Designing a minibinder against MraZ

The binder covered a largely helical surface of the bacterial transcriptional regulator MraZ, where a patch rich in phenylalanine is bordered by acidic side chains and by a lysine- and arginine-rich stretch. The binder itself was a 75-residue protein of three helices. All structures here were computed, as was every verdict on whether a change helped, hurt or preserved binding; nothing was measured.

Target sequence: MLFRGRSHRSLDPKGRLMLPPEFRDILLSRSEEGKLVLTSFDGCVVGYPYPDWVEFEDKFNRLKNPSRKMRDFRRLVIGGAEEMTADPQGRVRVSRSHMDYAGLTKDVVLVGQGSRFEIWDQSKFDAIVAQDFDDVTEELAESGIDFCF

Starting binder: QSEEEEEFEEAFRDMREFFQEEDLTDIDFELLVMLIKFLARDANPEEFEQLKEFYREMLRQYLRRQRRRRRRRQQ

In silico complex, binder last:
Amino acid sequence: MLFRGRSHRSLDPKGRLMLPPEFRDILLSRSEEGKLVLTSFDGCVVGYPYPDWVEFEDKFNRLKNPSRKMRDFRRLVIGGAEEMTADPQGRVRVSRSHMDYAGLTKDVVLVGQGSRFEIWDQSKFDAIVAQDFDDVTEELAESGIDFCF
Amino acid sequence: QSEEEEEFEEAFRDMREFFQEEDLTDIDFELLVMLIKFLARDANPEEFEQLKEFYREMLRQYLRRQRRRRRRRQQ
Repeated sequence: MLFRGRSHRSLDPKGRLMLPPEFRDILLSRSEEGKLVLTSFDGCVVGYPYPDWVEFEDKFNRLKNPSRKMRDFRRLVIGGAEEMTADPQGRVRVSRSHMDYAGLTKDVVLVGQGSRFEIWDQSKFDAIVAQDFDDVTEELAESGIDFCF
Repeated sequence: QSEEEEEFEEAFRDMREFFQEEDLTDIDFELLVMLIKFLARDANPEEFEQLKEFYREMLRQYLRRQRRRRRRRQQ
């Protein structure tokens, strides 16, 4: 099962949000007790099933004598990782540091990305979707670098 | 060669060593994309071209793997 679709949610004052039922079902199918990891990258919060995260982290740990830039990436993404399970109501908590990194306010959107999902500030996400794709699409195509556009 | 250029070259070498061709799983490709984006943020034009060439090379390997997976499932 893959994370798909967009779901508008609200963060409460403690930084908790309700996972979409579909995302919670995927987590329960992919991970013992639905365990997941949240971290920060690319202007948003990123969520992974715990086993996928362990595979990801293990690969990174095999790199001998990593460069400074690789150590910086490790500090941001691996050093920011927080393991959790949803509470009985299906909520997960986004830490203050992740909220600050991603610029999250009360209104957020969860976005399925196949093997993972993202949490975006709603206004920031709306701005991304409203971009003029003509120029950006051609620039990215010429560059060969994709993405999470 | 400046200090910033040396750090990019070291990071690029680390990335190439880490992703040595044979067997790009879906998780490997996701990590690759994250690392390319991370390095691209401060890349100069020549470094950006190196990242693009590497991405294209890795994408071809990943797609070859996906085609092999489809054939096995259809048999």

In the starting model, binder helix 2 laid L31, M34, L35 and F38 across target F41, F56, M70 and F73. Helix 1 ran along the target's basic stretch from K59 to K69, while helix 3 reached its C-terminal region.

The first variant combined F8→D and L35→V. Binder F8 had grazed target K69, and L35 had rested on target M70 and F73. Set against the starting design, the variant's predicted binding was far inferior. D8 formed a salt bridge with target K69, and V35 kept the leucine's partners. The shorter valine may have filled that space less well, though either change could have been responsible.

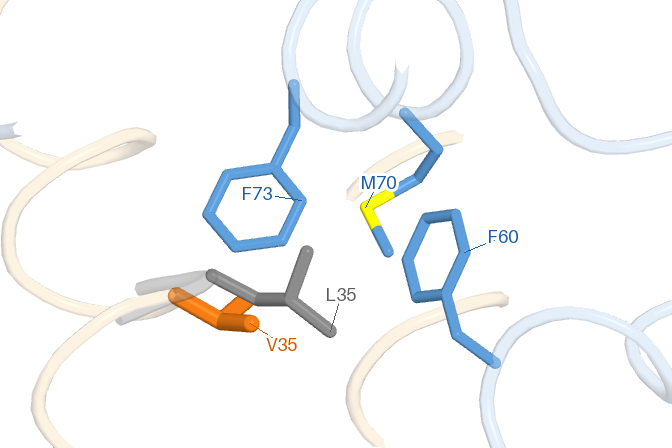
L35→V beside target F60, M70 and F73, with the old side chain gray, the new one orange and target residues blue. These views use one predicted model apiece and draw its polar contacts as dashes; the text counts only contacts that most of the models share.

Next came E7→G, E10→Q, F18→Y and L39→M. Binder E7 had paired with target R68, E10 had brushed S67, F18 had lain against K59 and F60, and L39 against K69. Versus the running best, this variant was predicted to bind much worse. The salt bridge vanished, M39 made only glancing contact, and Y18 traded target F60 for R62 and L63. Glycine may also have loosened helix 1.

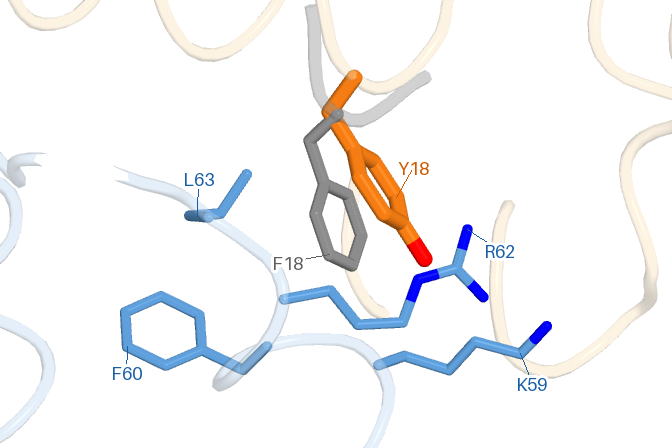
F18→Y with target K59, F60, R62 and L63.

E7→Q and E30→D altered the binder's salt bridge to target R68 and its hydrogen bond to target S115. The prediction: no appreciable change in binding. D30 kept the hydrogen bond while Q7 lost the salt bridge, suggesting that this ion pair was dispensable.

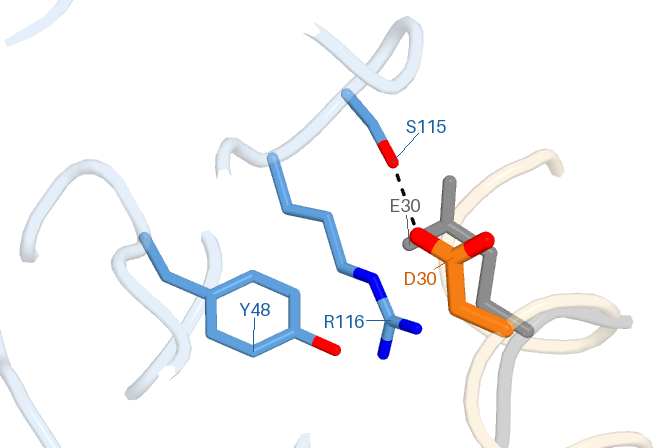
E30→D near target Y48, S115 and R116.

E30→D was then paired with D14→N. Binder E30 had bonded to target S115, while D14 had touched target L63 and M70 and hydrogen-bonded to S67. With both changes in place, modelled binding was stronger than for the running best, and both were carried forward. The new residues kept those contacts, binder T25 gained a hydrogen bond to target E55, and binder I27 reached target Y48. A neutral amide may be easier to bury beside hydrophobic side chains than a carboxylate, but D14→N was never tested alone.

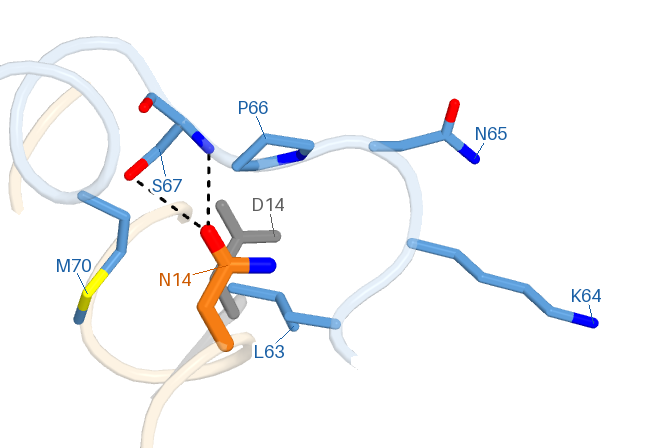
D14→N among target L63, S67 and M70.

In the E17→V, I27→R variant, one change fell where the binder had skimmed target L63 and K64, the other where it had nestled against target Y48, D52, E55 and F56. Predicted binding strength was lower than for the running best. V17 made no lasting contact. R27 formed salt bridges with target D52 and E55 but left the aromatic rings and approached target R30. The ion pairs probably did not repay the lost packing and added repulsion.

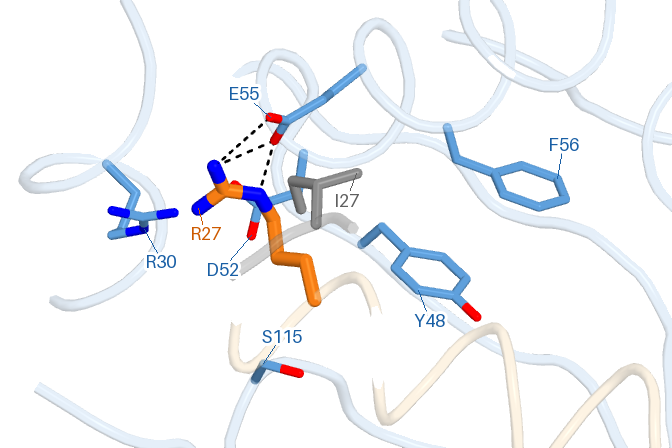
I27→R with target R30, Y48, D52, E55 and F56.

F19→L, D26→S, L31→F and E49→L came together. Binder L31 had sat against target F56, K59 and F73, D26 had grazed target S115, and the others had no regular partner. Compared with the running best, computed binding was far inferior. F31 now met target Y48, W53 and F56, and binder I27 lost target E55 and F56, as though the ring did not fit the leucine's space.

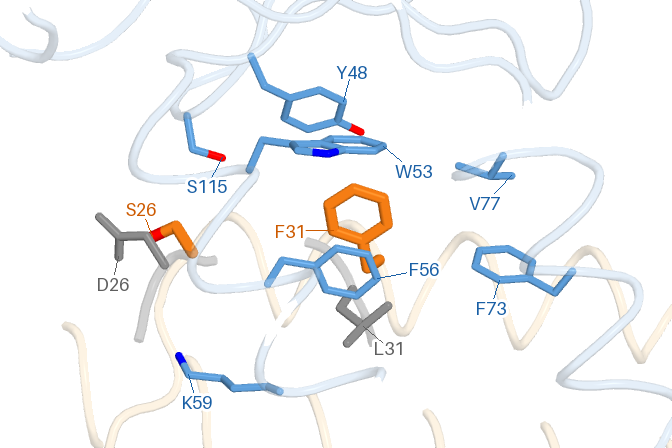
L31→F and D26→S with target Y48, W53, F56, F73 and S115.

Another variant carried A11→V, F18→Y, I27→E and E49→R. Binder A11 had touched target K69, F18 had covered K59, F60 and L63, and I27 had met Y48, D52, E55 and F56; binder E49 had no steady partner. Versus the running best, it was expected to bind much worse. The binder shifted, Y18 kept only target L63, and E27 lay near target D52 and E55, where charge repulsion plausibly contributed.

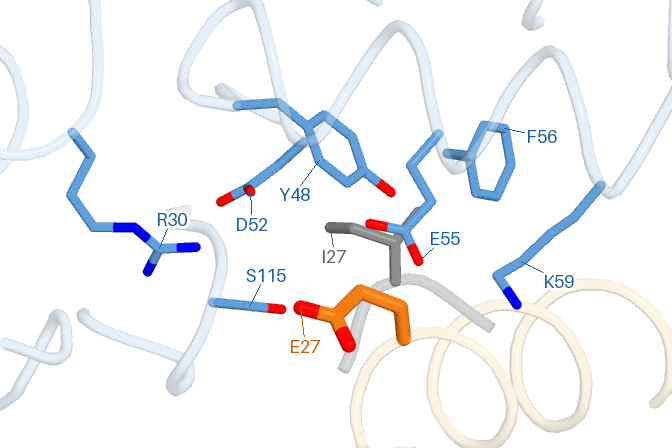
I27→E beside target D52, E55, F56 and K59.

Of the positions changed by E6→R, D23→E, T25→D and R41→K, only the binder's loop residue T25 had held a steady contact, its hydrogen bond to target E55. The computed result: a better binder, so all four changes were kept. D25 formed a salt bridge with target K59 despite lying near E55, and binder E10, N14 and I27 picked up target P66, K64 and K59, respectively. The new ion pair is an attractive explanation, although its effect was not isolated.

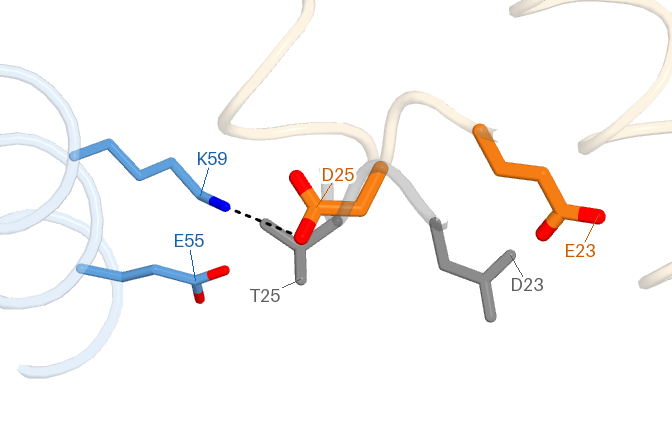
T25→D and D23→E with target E55 and K59.

A11→G, D30→V, F38→A and A40→P all fell at the interface. Binder A11 had touched target M70, D30 had hydrogen-bonded to Y48 and S115, F38 had lain among F41, K69, D72 and F73, and A40 had met F149. With these in place, predicted binding was far weaker than for the running best. The binder could not be placed reliably, so its contacts were unknown. Losing a large ring while putting glycine and proline into helices could have damaged both interface and fold.

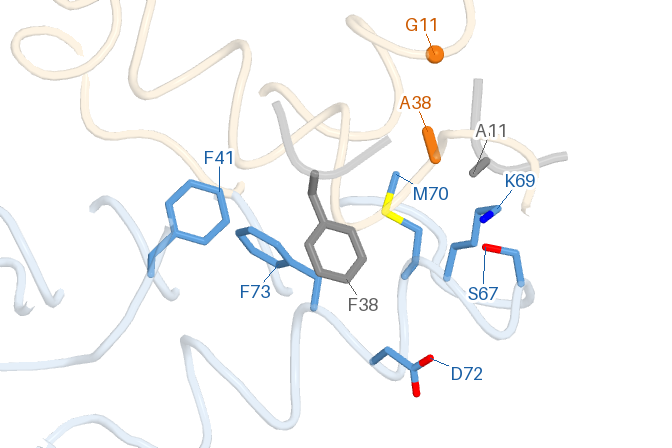
F38→A and A11→G, laid onto the earlier design's pose, with target F41, K69, M70 and F73.

The next set was E10→M, L31→W, A40→M and Y55→W. Binder E10 had rested on target P66 and S67, L31 on F56, K59, F60 and F73, A40 on F149, and Y55 on L140. Modelled binding strength was much lower than for the running best. The binder moved, W31 lost target F73, and M40 and W55 largely disengaged. The added bulk probably kept helix 2 from seating as before.

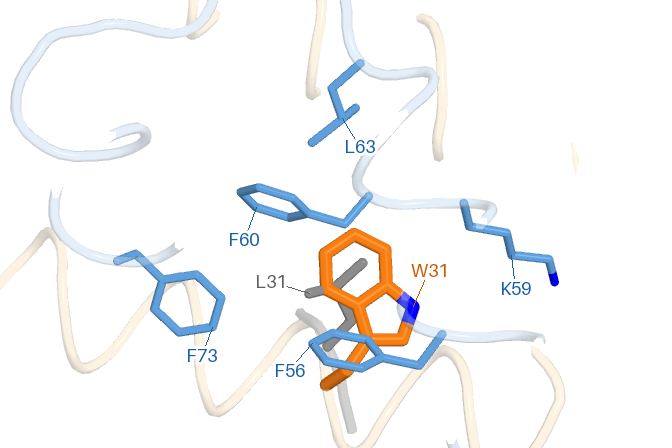
L31→W among target F56, F60, L63 and F73.

F8→D, A11→L, F18→D and D28→E followed. Binder F8 had brushed target K69, A11 had met M70, F18 had covered K59, R62 and L63, and D28 had paired with K59. Against the running best, predicted binding was inferior. D8 gained a salt bridge to target K69, and L11 and E28 kept their partners, but D18 moved to target L63 and K64. Helix 1 also lost packing on target P66, R68 and K69, which may have outweighed the new ion pair.

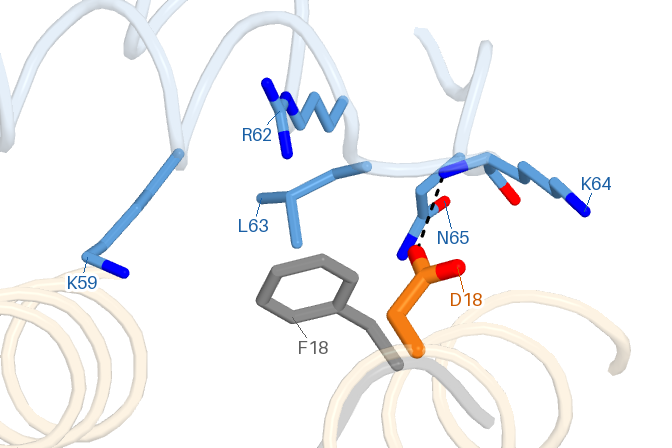
F18→D with target K59, R62, L63 and K64.

E22→N and I27→A changed a binder loop residue with no steady partner and the isoleucine lying against target D52, E55, F56 and K59. Versus the running best, the pair was computed to bind worse. N22 stayed unengaged, and A27 reached only target E55 and K59. A methyl group was probably too small for this site.

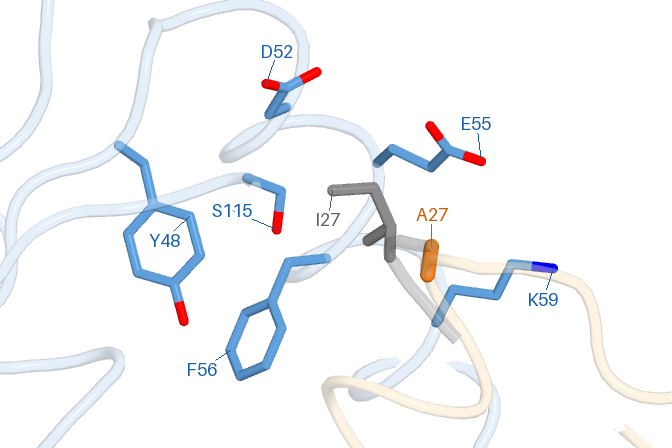
I27→A with target D52, E55, F56 and K59.

I27→A appeared again with K37→I, K52→R and L59→R. Binder I27 had occupied its site by target F56, K37 had lain on target F41 and F149 and paired with D42, and K52 had met target V136 and E139; binder L59 was unengaged. The prediction: a much worse binder. Both lysine salt bridges disappeared, I37 kept only target F41, and A27, R52 and R59 made just fleeting contacts. Loosening helix 2 at two places may have been costly.

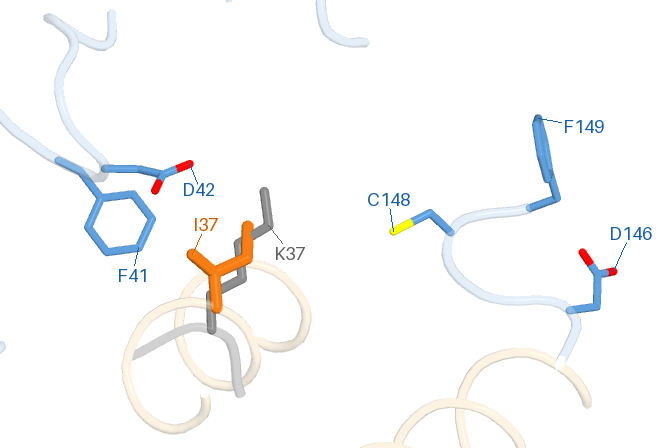
K37→I beside target F41, D42, C148 and F149.

L31→F and M34→P were combined with L59→Y and L63→Q. Binder L31 and M34 had shared target F56 and F73, with M34 also reaching target F41 and V46; the two helix 3 leucines had no lasting contacts. With these changes, binding was expected to be far weaker than for the running best. The binder shifted, F31 again turned to target Y48 and W53, P34 retained only F41, and Y59 found I145. Proline likely distorted helix 2 as well as removing the methionine's reach.

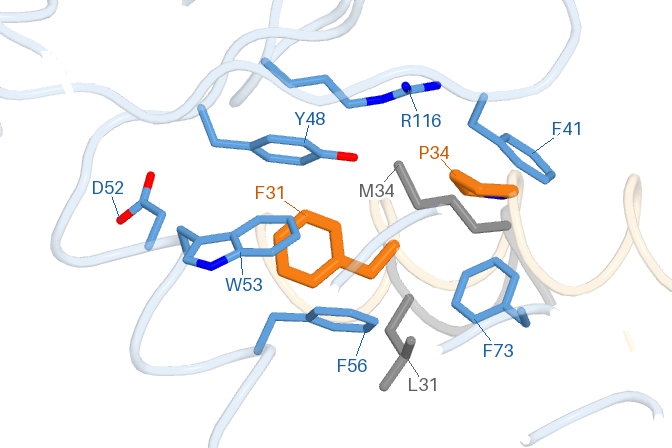
L31→F and M34→P with target F41, Y48, W53, F56 and F73.

Then came I27→N, D28→L, F38→M and F48→E. Binder I27 had lain by target F56, D28 had paired with K59, F38 had sat among F41, K69, D72 and F73, and F48 had touched V136. Computed binding strength was far below that of the running best. In a shifted pose, N27 hydrogen-bonded to target S115, L28 touched K59 without a salt bridge, M38 lost D72, and E48 disengaged. Several losses probably added up.

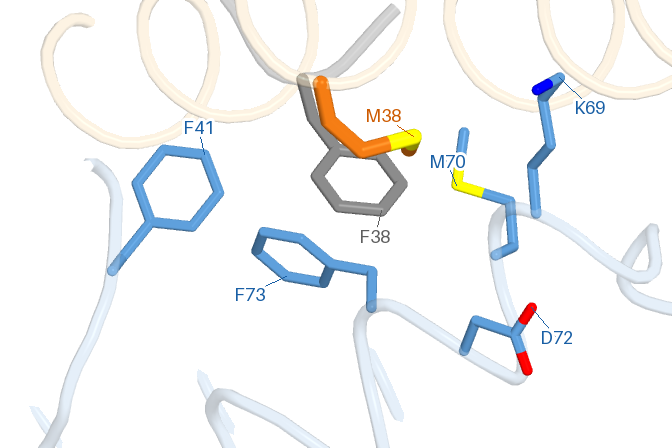
F38→M among target F41, K69, D72 and F73.

K37→I and K52→R were tried as a pair, replacing the binder lysines that had bridged to target D42 and E139. Set against the running best, predicted binding was indistinguishable. I37 lay against target F41 and D42, while R52 had no steady partner. These salt bridges thus seemed dispensable, and the earlier large loss presumably involved I27→A, L59→R or both.

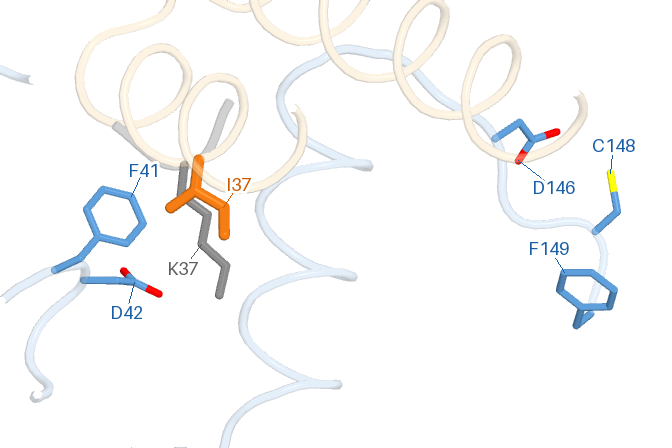
K37→I with target F41, D42 and F149.

A further variant held E7→A, A11→L, F18→L and L59→P. Binder E7 had run along target S67, R68 and K69, A11 had met M70, and F18 had covered K59, R62 and L63; binder L59 was free of steady contact. Versus the running best, it was predicted to bind worse. L11 and L18 kept their partners, but A7 disengaged and the binder moved. That loss, or a proline kink in helix 3, could have been responsible.

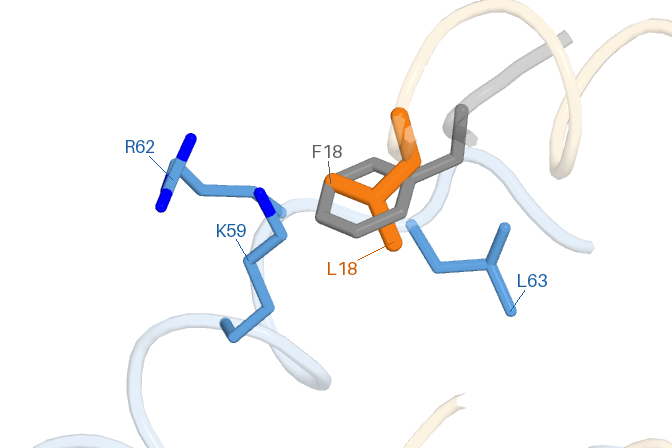
F18→L beside target K59, R62 and L63.

R13→Q and K52→R changed an unengaged helix 1 arginine and the binder lysine that had met target V136 and E139. The modelled result: essentially no change in binding. Neither new residue held on to the target, again suggesting that this helix 3 contact contributed little.

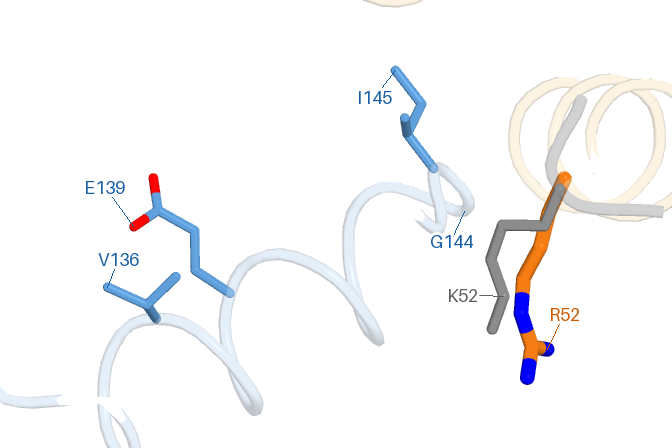
K52→R near target V136, E139, G144 and I145.

I27→A was also paired with L35→I. Binder I27 had contacted target D52, E55, F56 and K59, and L35 had rested on target M70 and F73. With both in place, predicted binding was weaker than for the running best. I35 kept the same partners, whereas A27 merely grazed target S115. Lost packing at position 27 was the likelier cause, though a cost from the differently branched I35 could not be excluded.

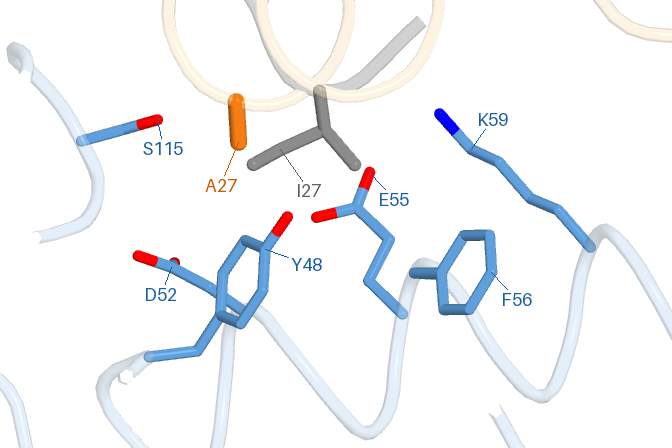
I27→A with target D52, E55, F56, K59 and S115.

The best design overall carried E6→R, D14→N, D23→E, T25→D, E30→D and R41→K. Its interface was modelled with confidence, and it was predicted to bind better than the start.

Final binder: QSEEEREFEEAFRNMREFFQEEELDDIDFDLLVMLIKFLAKDANPEEFEQLKEFYREMLRQYLRRQRRRRRRRQQ

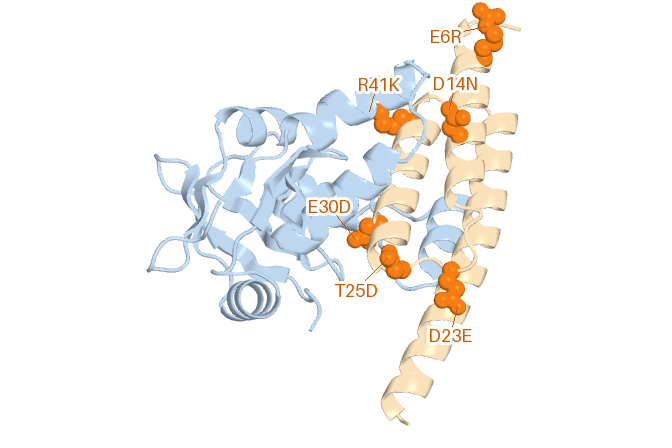
The whole final complex, with the target pale blue, the binder pale orange and side chains that differ from the start as orange spheres.

Taken together, the predictions favor a binder whose helix 2 presents I27, L31, M34, L35 and F38 to the hydrophobic patch around target F41, F56, M70 and F73. Shape appeared to matter: every variant that replaced isoleucine at 27, leucine at 31 or 35, methionine at 34, or phenylalanine at 38 or at 18 in helix 1 fared worse, though always alongside other changes.

Around that core, they favor a neutral amide at binder position 14 beside the target's K64–S67 loop, aspartates at 25 and 28 facing target K59, and a hydrogen-bonding side chain at 30 near target Y48 and S115. The salt bridges from binder positions 7, 37 and 52 seemed optional. They argue against aromatic bulk at 31, a charged, polar or tiny residue at 27, and proline or glycine within the helices.